Side-chain swaps in a minibinder against an SCP domain protein

The target was an SCP domain-containing protein from Thermaceae, possibly a single domain of the full protein.

Target sequence: MVLGFSAAMAQPTVQLESQVLSLINEARASGVACRGGGGGVPLPPLRYDATLAQAARGHALNMGRYGFMSHYFQGVGPRVRVARAGYGYLRMSEIIFKGRSSDPARAVRWWLRSPPHCRAIMNPYYTEFGAGLSRVGNAWAVVLAQPH

Starting binder, 93 residues: NLSKKEIKKRIKEAKKGVKEVAKAFKKQGVNTSEVEKQAKMFLENVEKGLISIDEANYDIMEFFLFLAQLAEEDGVDAKKVEEIEDLILKKFM

Predicted structure:
């Protein structure tokens, strides 16, 4: 009980980010059907990419630190952030979330309920992803992409 | 590329959509002042050429969908939240 509480409260941010990525791949493997269309067919897992994770973390930290929820910070959007990080892509999406806690399952459940976010997760063209969490402000960003 | 005239038209449509969605939230007792403030900033950024109208509409949509989640967590009826979510998608997708 005490060790379990301490470990859960002290989980490294990287471990929570890995849990979000694992839950996204569980949804893909299950062939989640999206509200309003899309999904419904089992998909291969996305592969972790450290460059996408770096871009996602930078944005999550900004959303948490400055208390906002937007794909844009000072006019800079996810496509520019990913390119500046050195990742070349044919297609990409960014999905974001702010919660009352840093619970990975809460973020993924919300994304899957929301049609545009579910379609990003269930996009068969994407093969790679990375996640970032800010514990300050409980802000998440995930970038999903098809590389060159 | 959209003309400046078409962009101004699309901005007016987005402002109207913001008011309509905000009204739906307010009927459920939900405070919309922060979302309305942020939506105004996104649309000002379109006017400044910093983002496209489609990018602003997507950000507005996401912020409203986030507010819908908070409203449901705070006890707003799930069917009412779903109706508001459908309105958001209609106005900004």
């Amino acid at each position: 009980m005490v060790l379990g509480f301490s470990a859960a409260m002290a989980q490294p941010t990287v471990q929570l980010e890995s849990q979000v990525l694992s839950l996204i791949n569980e949804a893909r493997a299950s062939g989640v059907a999206c509200r309003g269309g899309g999904g419904g067919v089992p998909l291969p897992p996305l592969r972790y990419d450290a460059t996408l994770a770096q871009a996602a973390r930078g944005h999550a930290l900004n959303m948490g630190r400055y208390g906002f929820m937007s794909h844009y910070f000072q006019g800079v959007g996810p496509r520019v952030r990913v390119a500046r990080a050195g990742y070349g892509y044919l297609r990409m999406s960014e999905i974001i979330f702010k919660g009352r806690s840093s619970d990975p399952a809460r973020a993924v459940r919300w994304w899957l309920r929301s049609p545009p976010h579910c379609r990003a997760i269930m996009n068969p063209y994407y093969t790679e992803f990375g996640a970032g969490l800010s514990r300050v402000g409980n802000a998440w960003a995930v970038v999903l992409a098809q590389p060159h | 590329n959209l003309s400046k005239k078409e962009i101004k038209k699309r901005i007016k449509e987005a402002k109207k959509g913001v008011k309509e969605v905000a009204k739906a939230f307010k009927k459920q007792g939900v405070n919309t002042s922060e979302v309305e403030k942020q939506a105004k900033m996104f649309l000002e950024n379109v006017e400044k050429g910093l983002i496209s109208i489609d990018e602003a509409n997507y950000d507005i949509m996401e912020f409203f969908l986030f507010l819908a989640q908070l409203a449901e967590e705070d006890g707003v009826d799930a069917k009412k939240v779903e109706e508001i979510e459908d309105l958001i998608l209609k106005k900004f997708m």

The site on the target included a loop running through Met69, Ser70, His71 and Tyr72, a strand bearing Ile96, Phe97 and Lys98, and helical segments presenting Trp110, Pro115, Pro116 and His117. Arg35, Arg100, Arg106 and Arg113 added positive charge. The binder faced this surface mainly with its third helix.

Each mutant was compared with the parent, meaning the best design up to that point. All structures were predicted by computer, and the outcomes were calculated from their interfaces rather than measured.

1. E62D shortened an acid in binder helix 3. Glu62 had hydrogen-bonded to the target's His71 and His117 and touched Ile96. Predicted binding was much stronger, and the mutant became the parent. Asp62 kept the histidine bonds without reaching Ile96. Elsewhere, binder Gln38 gained a hydrogen bond to the target's Met69 backbone, while binder Gln69 lost its bond to Trp110. The shorter acid probably fitted the space by the histidines more comfortably.

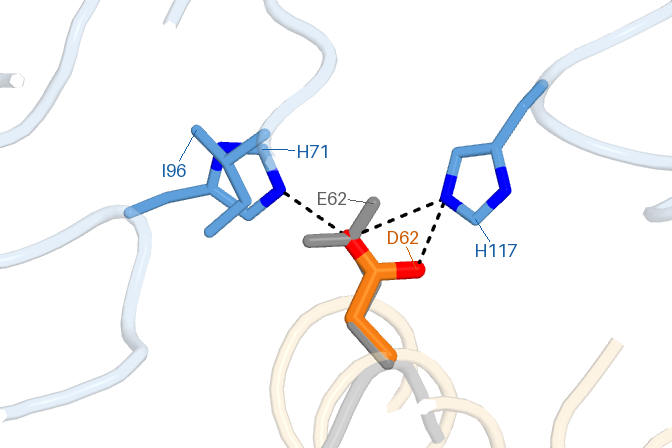
E62D with target His71, Ile96 and His117, showing the old side chain in gray, the new one in orange and target residues in blue. Throughout, dashed lines are the polar contacts of just the one model drawn; a bond that most other predictions lack is treated as absent in the text.

2. I51E put an acid in a binder loop, where Ile51 had rested against target Tyr72. Predicted binding fell sharply, and the parent was kept. The mutant could not be placed reliably on the target, so its contacts were unknown. A charged group may have been a poor substitute for hydrocarbon beside the ring.

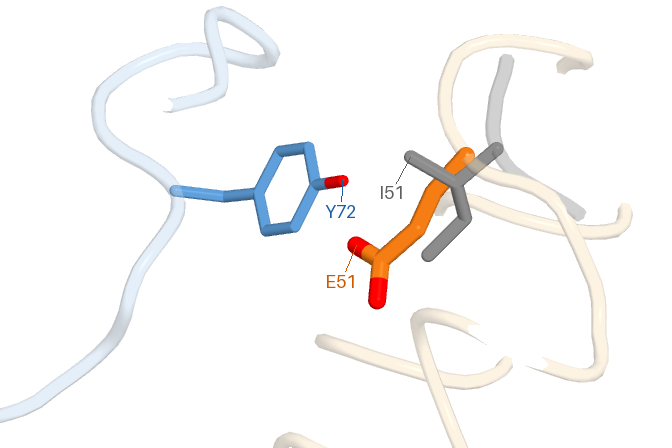
I51E beside target Tyr72.

3. F63N replaced a helix 3 phenylalanine that only grazed target Met69. Binding was predicted to be stronger, and the swap was carried forward. Asn63 hydrogen-bonded to the Met69 backbone as binder Gln38 stopped doing so, and binder Leu70 met target Arg100. A small amide seemingly made better use of the loop's polar backbone than a ring could.

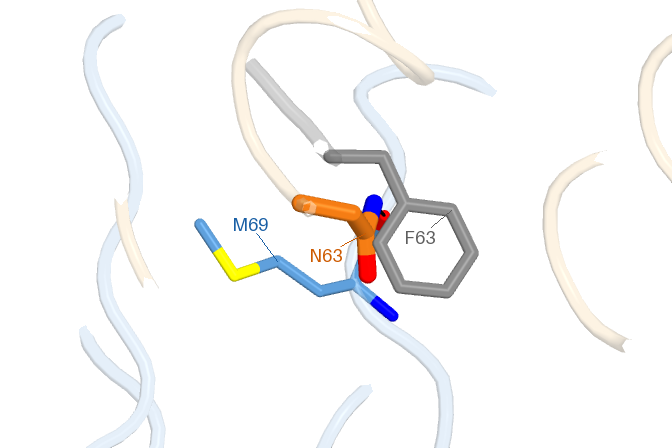
F63N next to target Met69.

4. F66L trimmed a helix 3 side chain that lay against the target's Met69, Phe97, Lys98, Gly99 and Trp110. The result was stronger predicted binding and a new parent. Leu66 retained Met69, Phe97 and Lys98. It touched less of the target, suggesting that the fit of a compact hydrophobic group mattered more than its reach.

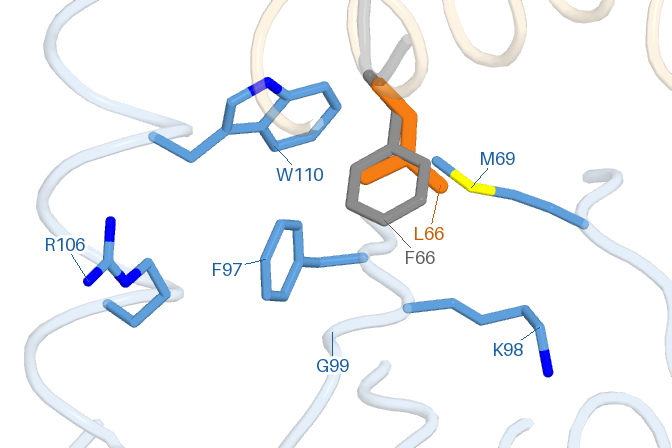
F66L among target Met69, Phe97, Lys98, Gly99, Arg106 and Trp110.

5. E55M exchanged a helix 3 glutamate that both leaned on target Tyr72 and hydrogen-bonded to it. Predicted binding weakened, so Glu55 stayed. Methionine still touched the tyrosine but made no hydrogen bond, which was the likely cost.

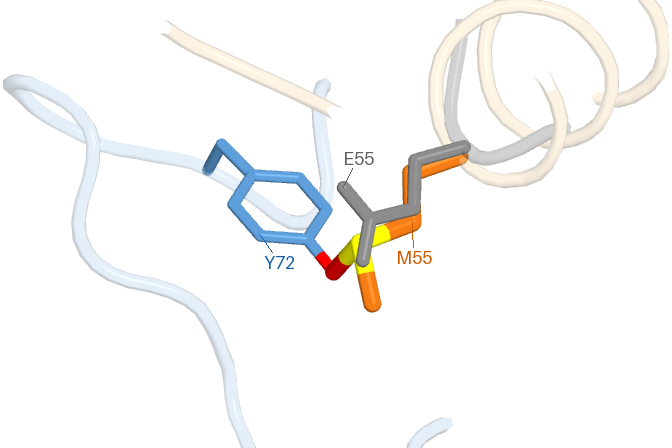
E55M alongside target Tyr72.

6. D59T altered a helix 3 aspartate that sat against target Ser70, hydrogen-bonding to it and to the His71 backbone. The mutant was predicted to bind far more weakly and was set aside. Thr59 touched Tyr72 instead, and other contacts shifted: binder Glu55 paired with target Arg79, for example, while binder Leu70 left Arg100. Losing the aspartate's hold on the loop may have let the binder slip.

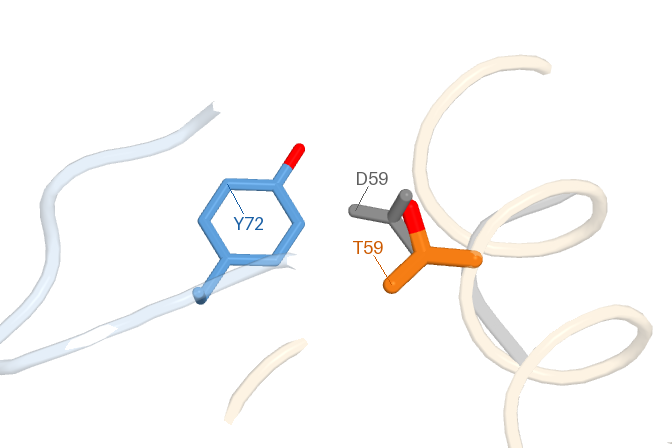
D59T near target Tyr72, with the old binder laid onto the new pose.

7. F42L removed a ring in binder helix 2 that contacted target Ser70. Much weaker predicted binding left the parent in place. Leu42 found no lasting partner, and binder Asp62 lost a contact with target Met69. Leucine was probably too short to reach the loop from this helix.

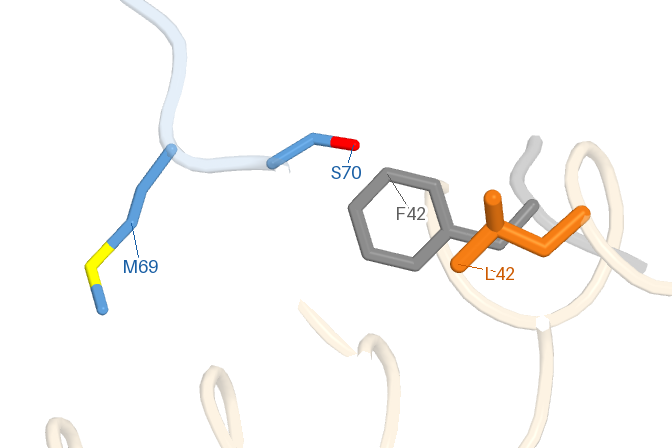
F42L with target Met69 and Ser70.

8. L89P placed proline in binder helix 4, where Leu89 had lain against target Pro115. Predicted binding dropped steeply, and the swap was discarded. Pro89 made no consistent contact, although binder Glu82 gained a salt bridge to target Arg35. Proline lacks the backbone NH that a helix uses for hydrogen bonding, so distortion may have compounded the lost packing.

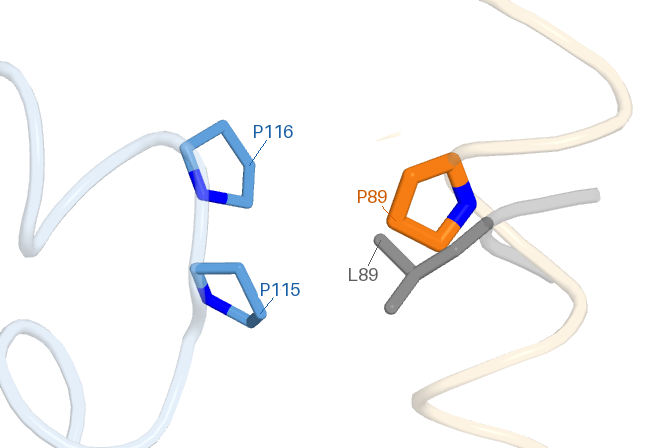
L89P by target Pro115 and Pro116.

9. Q69E added a charge in helix 3, where Gln69 touched target Trp110. Predicted binding was essentially unchanged, and the parent stood. Glu69 stayed against Trp110 and formed salt bridges with target Arg106 and Arg113. The cost of drawing these charges away from water may have offset their attraction.

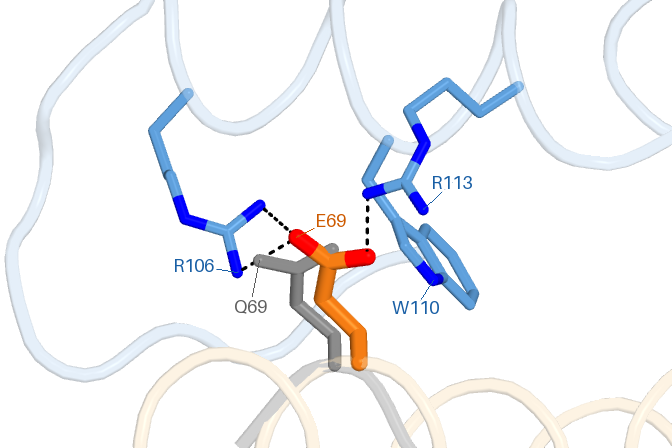
Q69E with target Arg106, Trp110 and Arg113.

10. M93A cut back the binder's terminal residue, which had rested on target Pro116. This made little difference to predicted binding, and Met93 was retained. Ala93 had no stable contact, implying that this end of the chain contributed little.

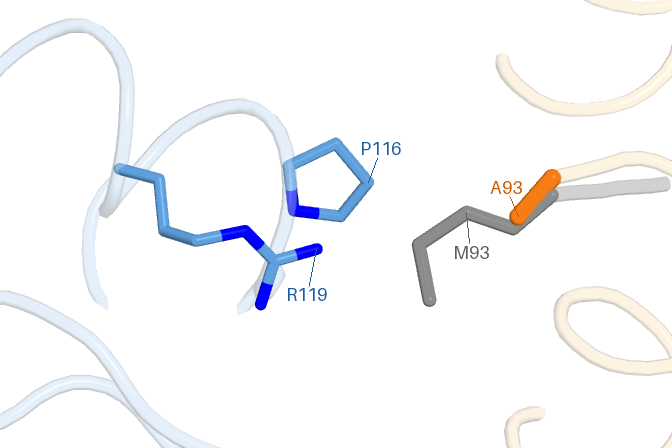
M93A near target Pro116 and Arg119.

11. D59H put an imidazole ring in place of the binder carboxylate bonded to target Ser70 and the His71 backbone. Predicted binding was far weaker, and the parent was unchanged. No dependable bound arrangement emerged. Histidine, bulkier and usually neutral, presumably could not reproduce the aspartate's bonds.

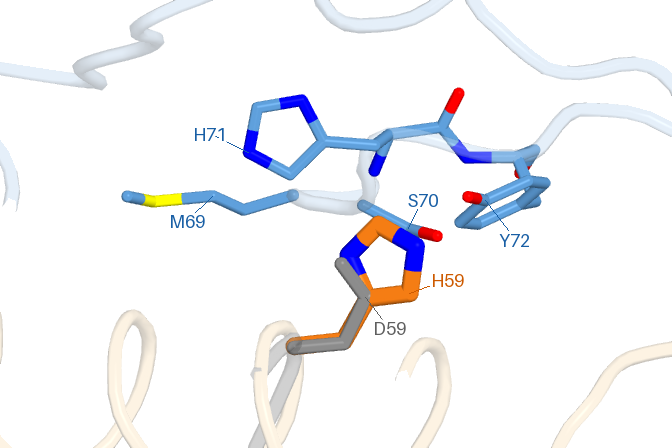
D59H laid onto the earlier design's pose, with target Met69, Ser70, His71 and Tyr72.

12. D74A removed a helix 3 acid that formed a salt bridge with target Arg100. A large loss of predicted binding kept Asp74 in the design. Ala74 had no regular partner, binder Glu73 also lost its bridge to Arg100, and binder Asp62 parted from target Met69. The charge pair probably helped to hold this end of the helix on the target.

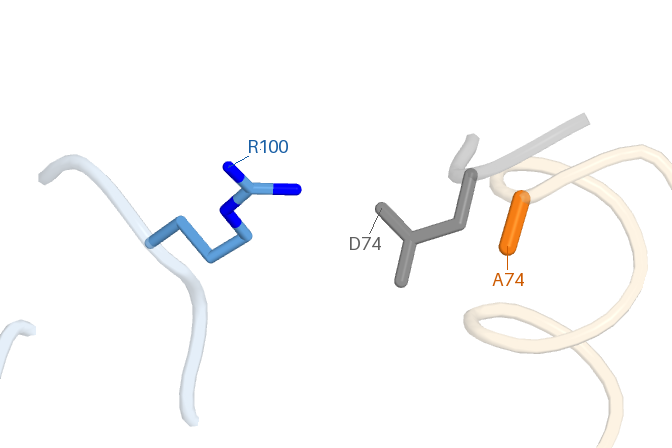
D74A beside target Arg100.

13. L66K introduced a positive charge where binder Leu66 nestled against target Met69, Phe97 and Lys98. Binding was expected to be much weaker, so leucine remained. The complex was too uncertain for its contacts to be read. Lysine was plausibly ill suited to a largely nonpolar patch that already had a positive neighbor in Lys98.

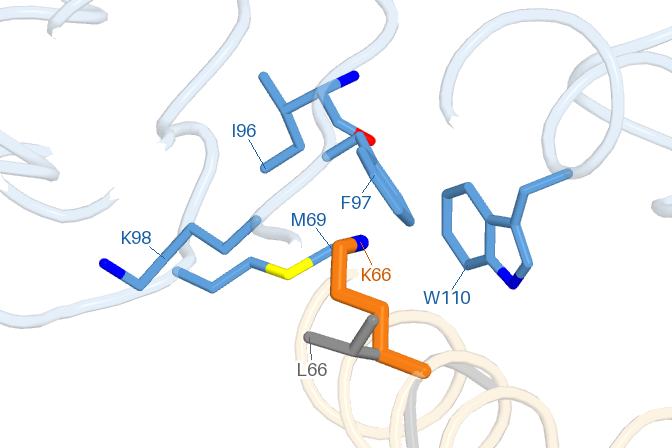
L66K laid onto the earlier design's pose, with target Met69, Ile96, Phe97, Lys98 and Trp110.

14. D62L substituted a hydrocarbon for the binder aspartate that touched target Met69 and hydrogen-bonded to His71 and His117. Predicted binding came out weaker, and the swap was not kept. Leu62 lay against Ile96 and His117, while binder Gln38 and Asn63 gained packing with target Phe68 and Met69, respectively. These contacts apparently did not repay the lost hydrogen bonds.

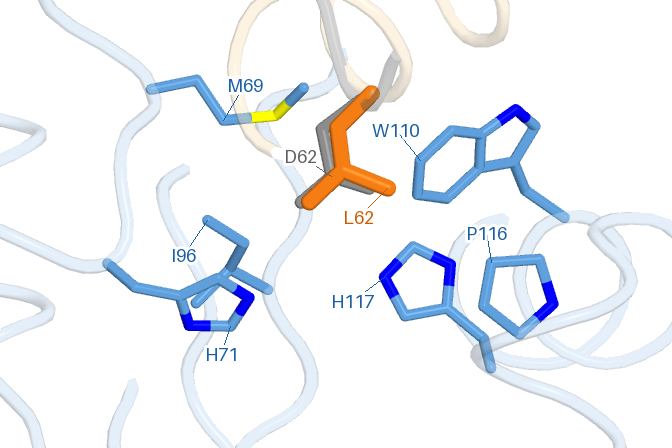
D62L among target Met69, His71, Ile96, Trp110, Pro116 and His117.

15. D59S offered a small hydroxyl group where binder Asp59 bonded to target Ser70 and the His71 backbone. Predicted binding weakened greatly, and the parent stayed. The binder's position on the target was unresolved. Taken with threonine and histidine, serine suggested that polarity alone was insufficient and that the loop favored aspartate's charge and shape.

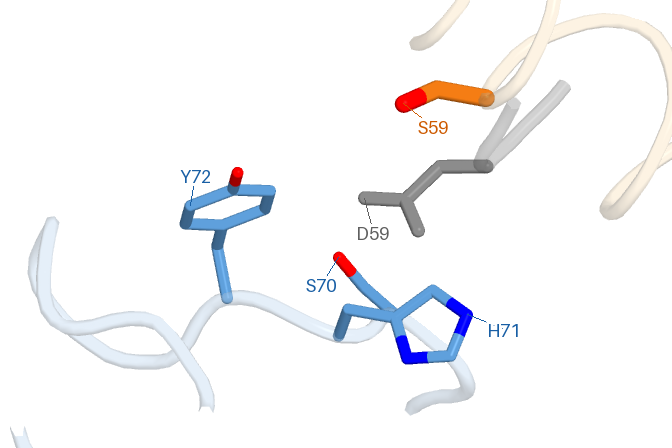
D59S with target Ser70, His71 and Tyr72.

16. D74N turned the binder acid paired with target Arg100 into an amide of similar size. The mutant had far weaker predicted binding and was dropped. Asn74 made no persistent contact, and binder Asp62 and Leu70 lost touch with target Met69 and Arg100, respectively. Since asparagine preserved the shape yet fared like alanine, charge was probably what counted.

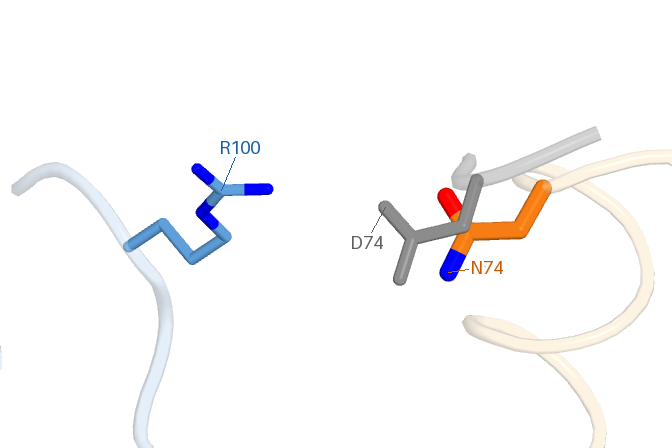
D74N next to target Arg100.

17. Q69F placed an aromatic ring where binder Gln69 met target Trp110. Predicted binding strengthened, making this mutant the parent. Phe69 contacted the target's Phe97 and Arg113 as well as Trp110. A broad nonpolar face likely suited these aromatic neighbors better than either glutamine or glutamate had.

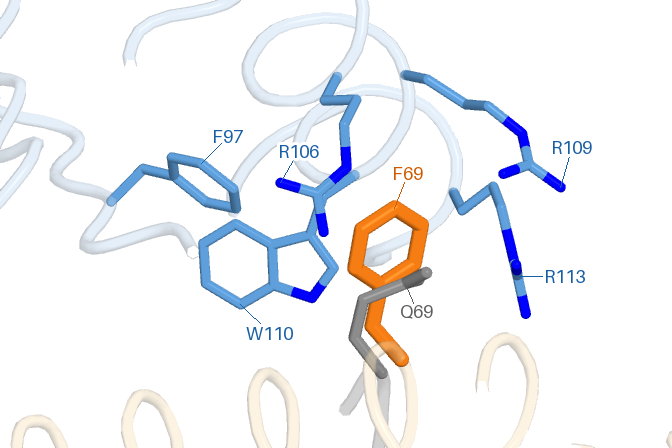
Q69F among target Phe97, Arg106, Arg109, Trp110 and Arg113.

18. L66Y enlarged binder Leu66, which in this parent touched target Met69, Phe97, Lys98 and Trp110. The prediction was for weaker binding, and leucine was kept. Tyr66 gained a hydrogen bond to target Arg106 but lost Met69. Binder Leu65 also came away from Trp110, and binder Phe69 from Phe97. As with phenylalanine at position 66, the ring may have been too bulky for the best fit.

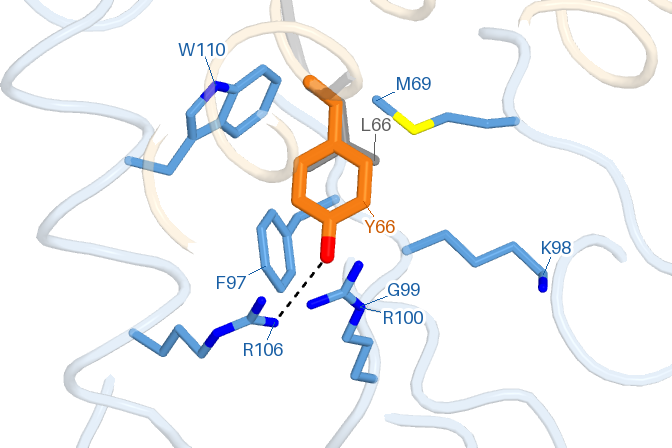
L66Y with target Met69, Phe97, Lys98, Gly99, Arg100, Arg106 and Trp110.

The best design of the series was mutant 17, carrying E62D/F63N/F66L/Q69F. Its interface was modelled with confidence, and its predicted binding was much stronger than that of the start.

Final sequence: NLSKKEIKKRIKEAKKGVKEVAKAFKKQGVNTSEVEKQAKMFLENVEKGLISIDEANYDIMDNFLLLAFLAEEDGVDAKKVEEIEDLILKKFM

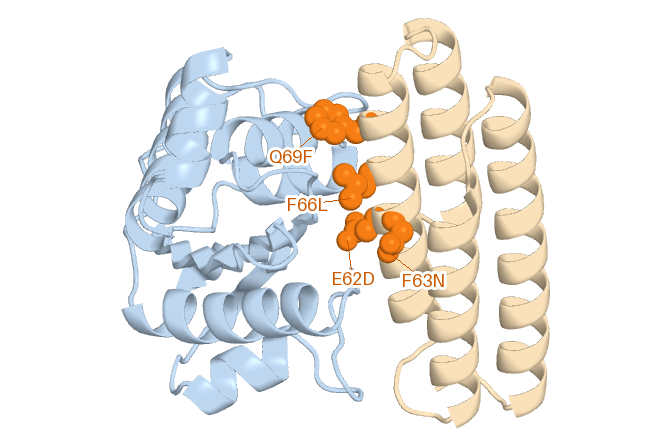
The whole final complex, with the target in pale blue, the binder in pale orange and the side chains that differ from the start as orange spheres.

Against this target, the predictions favored a third helix that matched each patch in turn. Short polar side chains suited the target's loop and histidines: binder Asp59 for Ser70 and the His71 backbone, Asp62 for His71 and His117, and Asn63 for the Met69 backbone. Farther along, a compact leucine at binder position 66 and an aromatic ring at 69 suited target Phe97 and Trp110, and a negative charge at 74 suited Arg100. Around this core, the predictions favored keeping binder Phe42 against Ser70, Ile51 and Glu55 against Tyr72, and Leu89 against Pro115, whereas Met93 mattered little.

The swaps to avoid in the binder were those that removed the acids at 55, 59, 62 or 74, put glutamate at 51 or lysine at 66, set a bulky ring at 66, shortened Phe42, or placed proline at 89. Extra contacts did not by themselves strengthen predicted binding; the favored side chains were those whose size and chemistry matched the surface opposite them.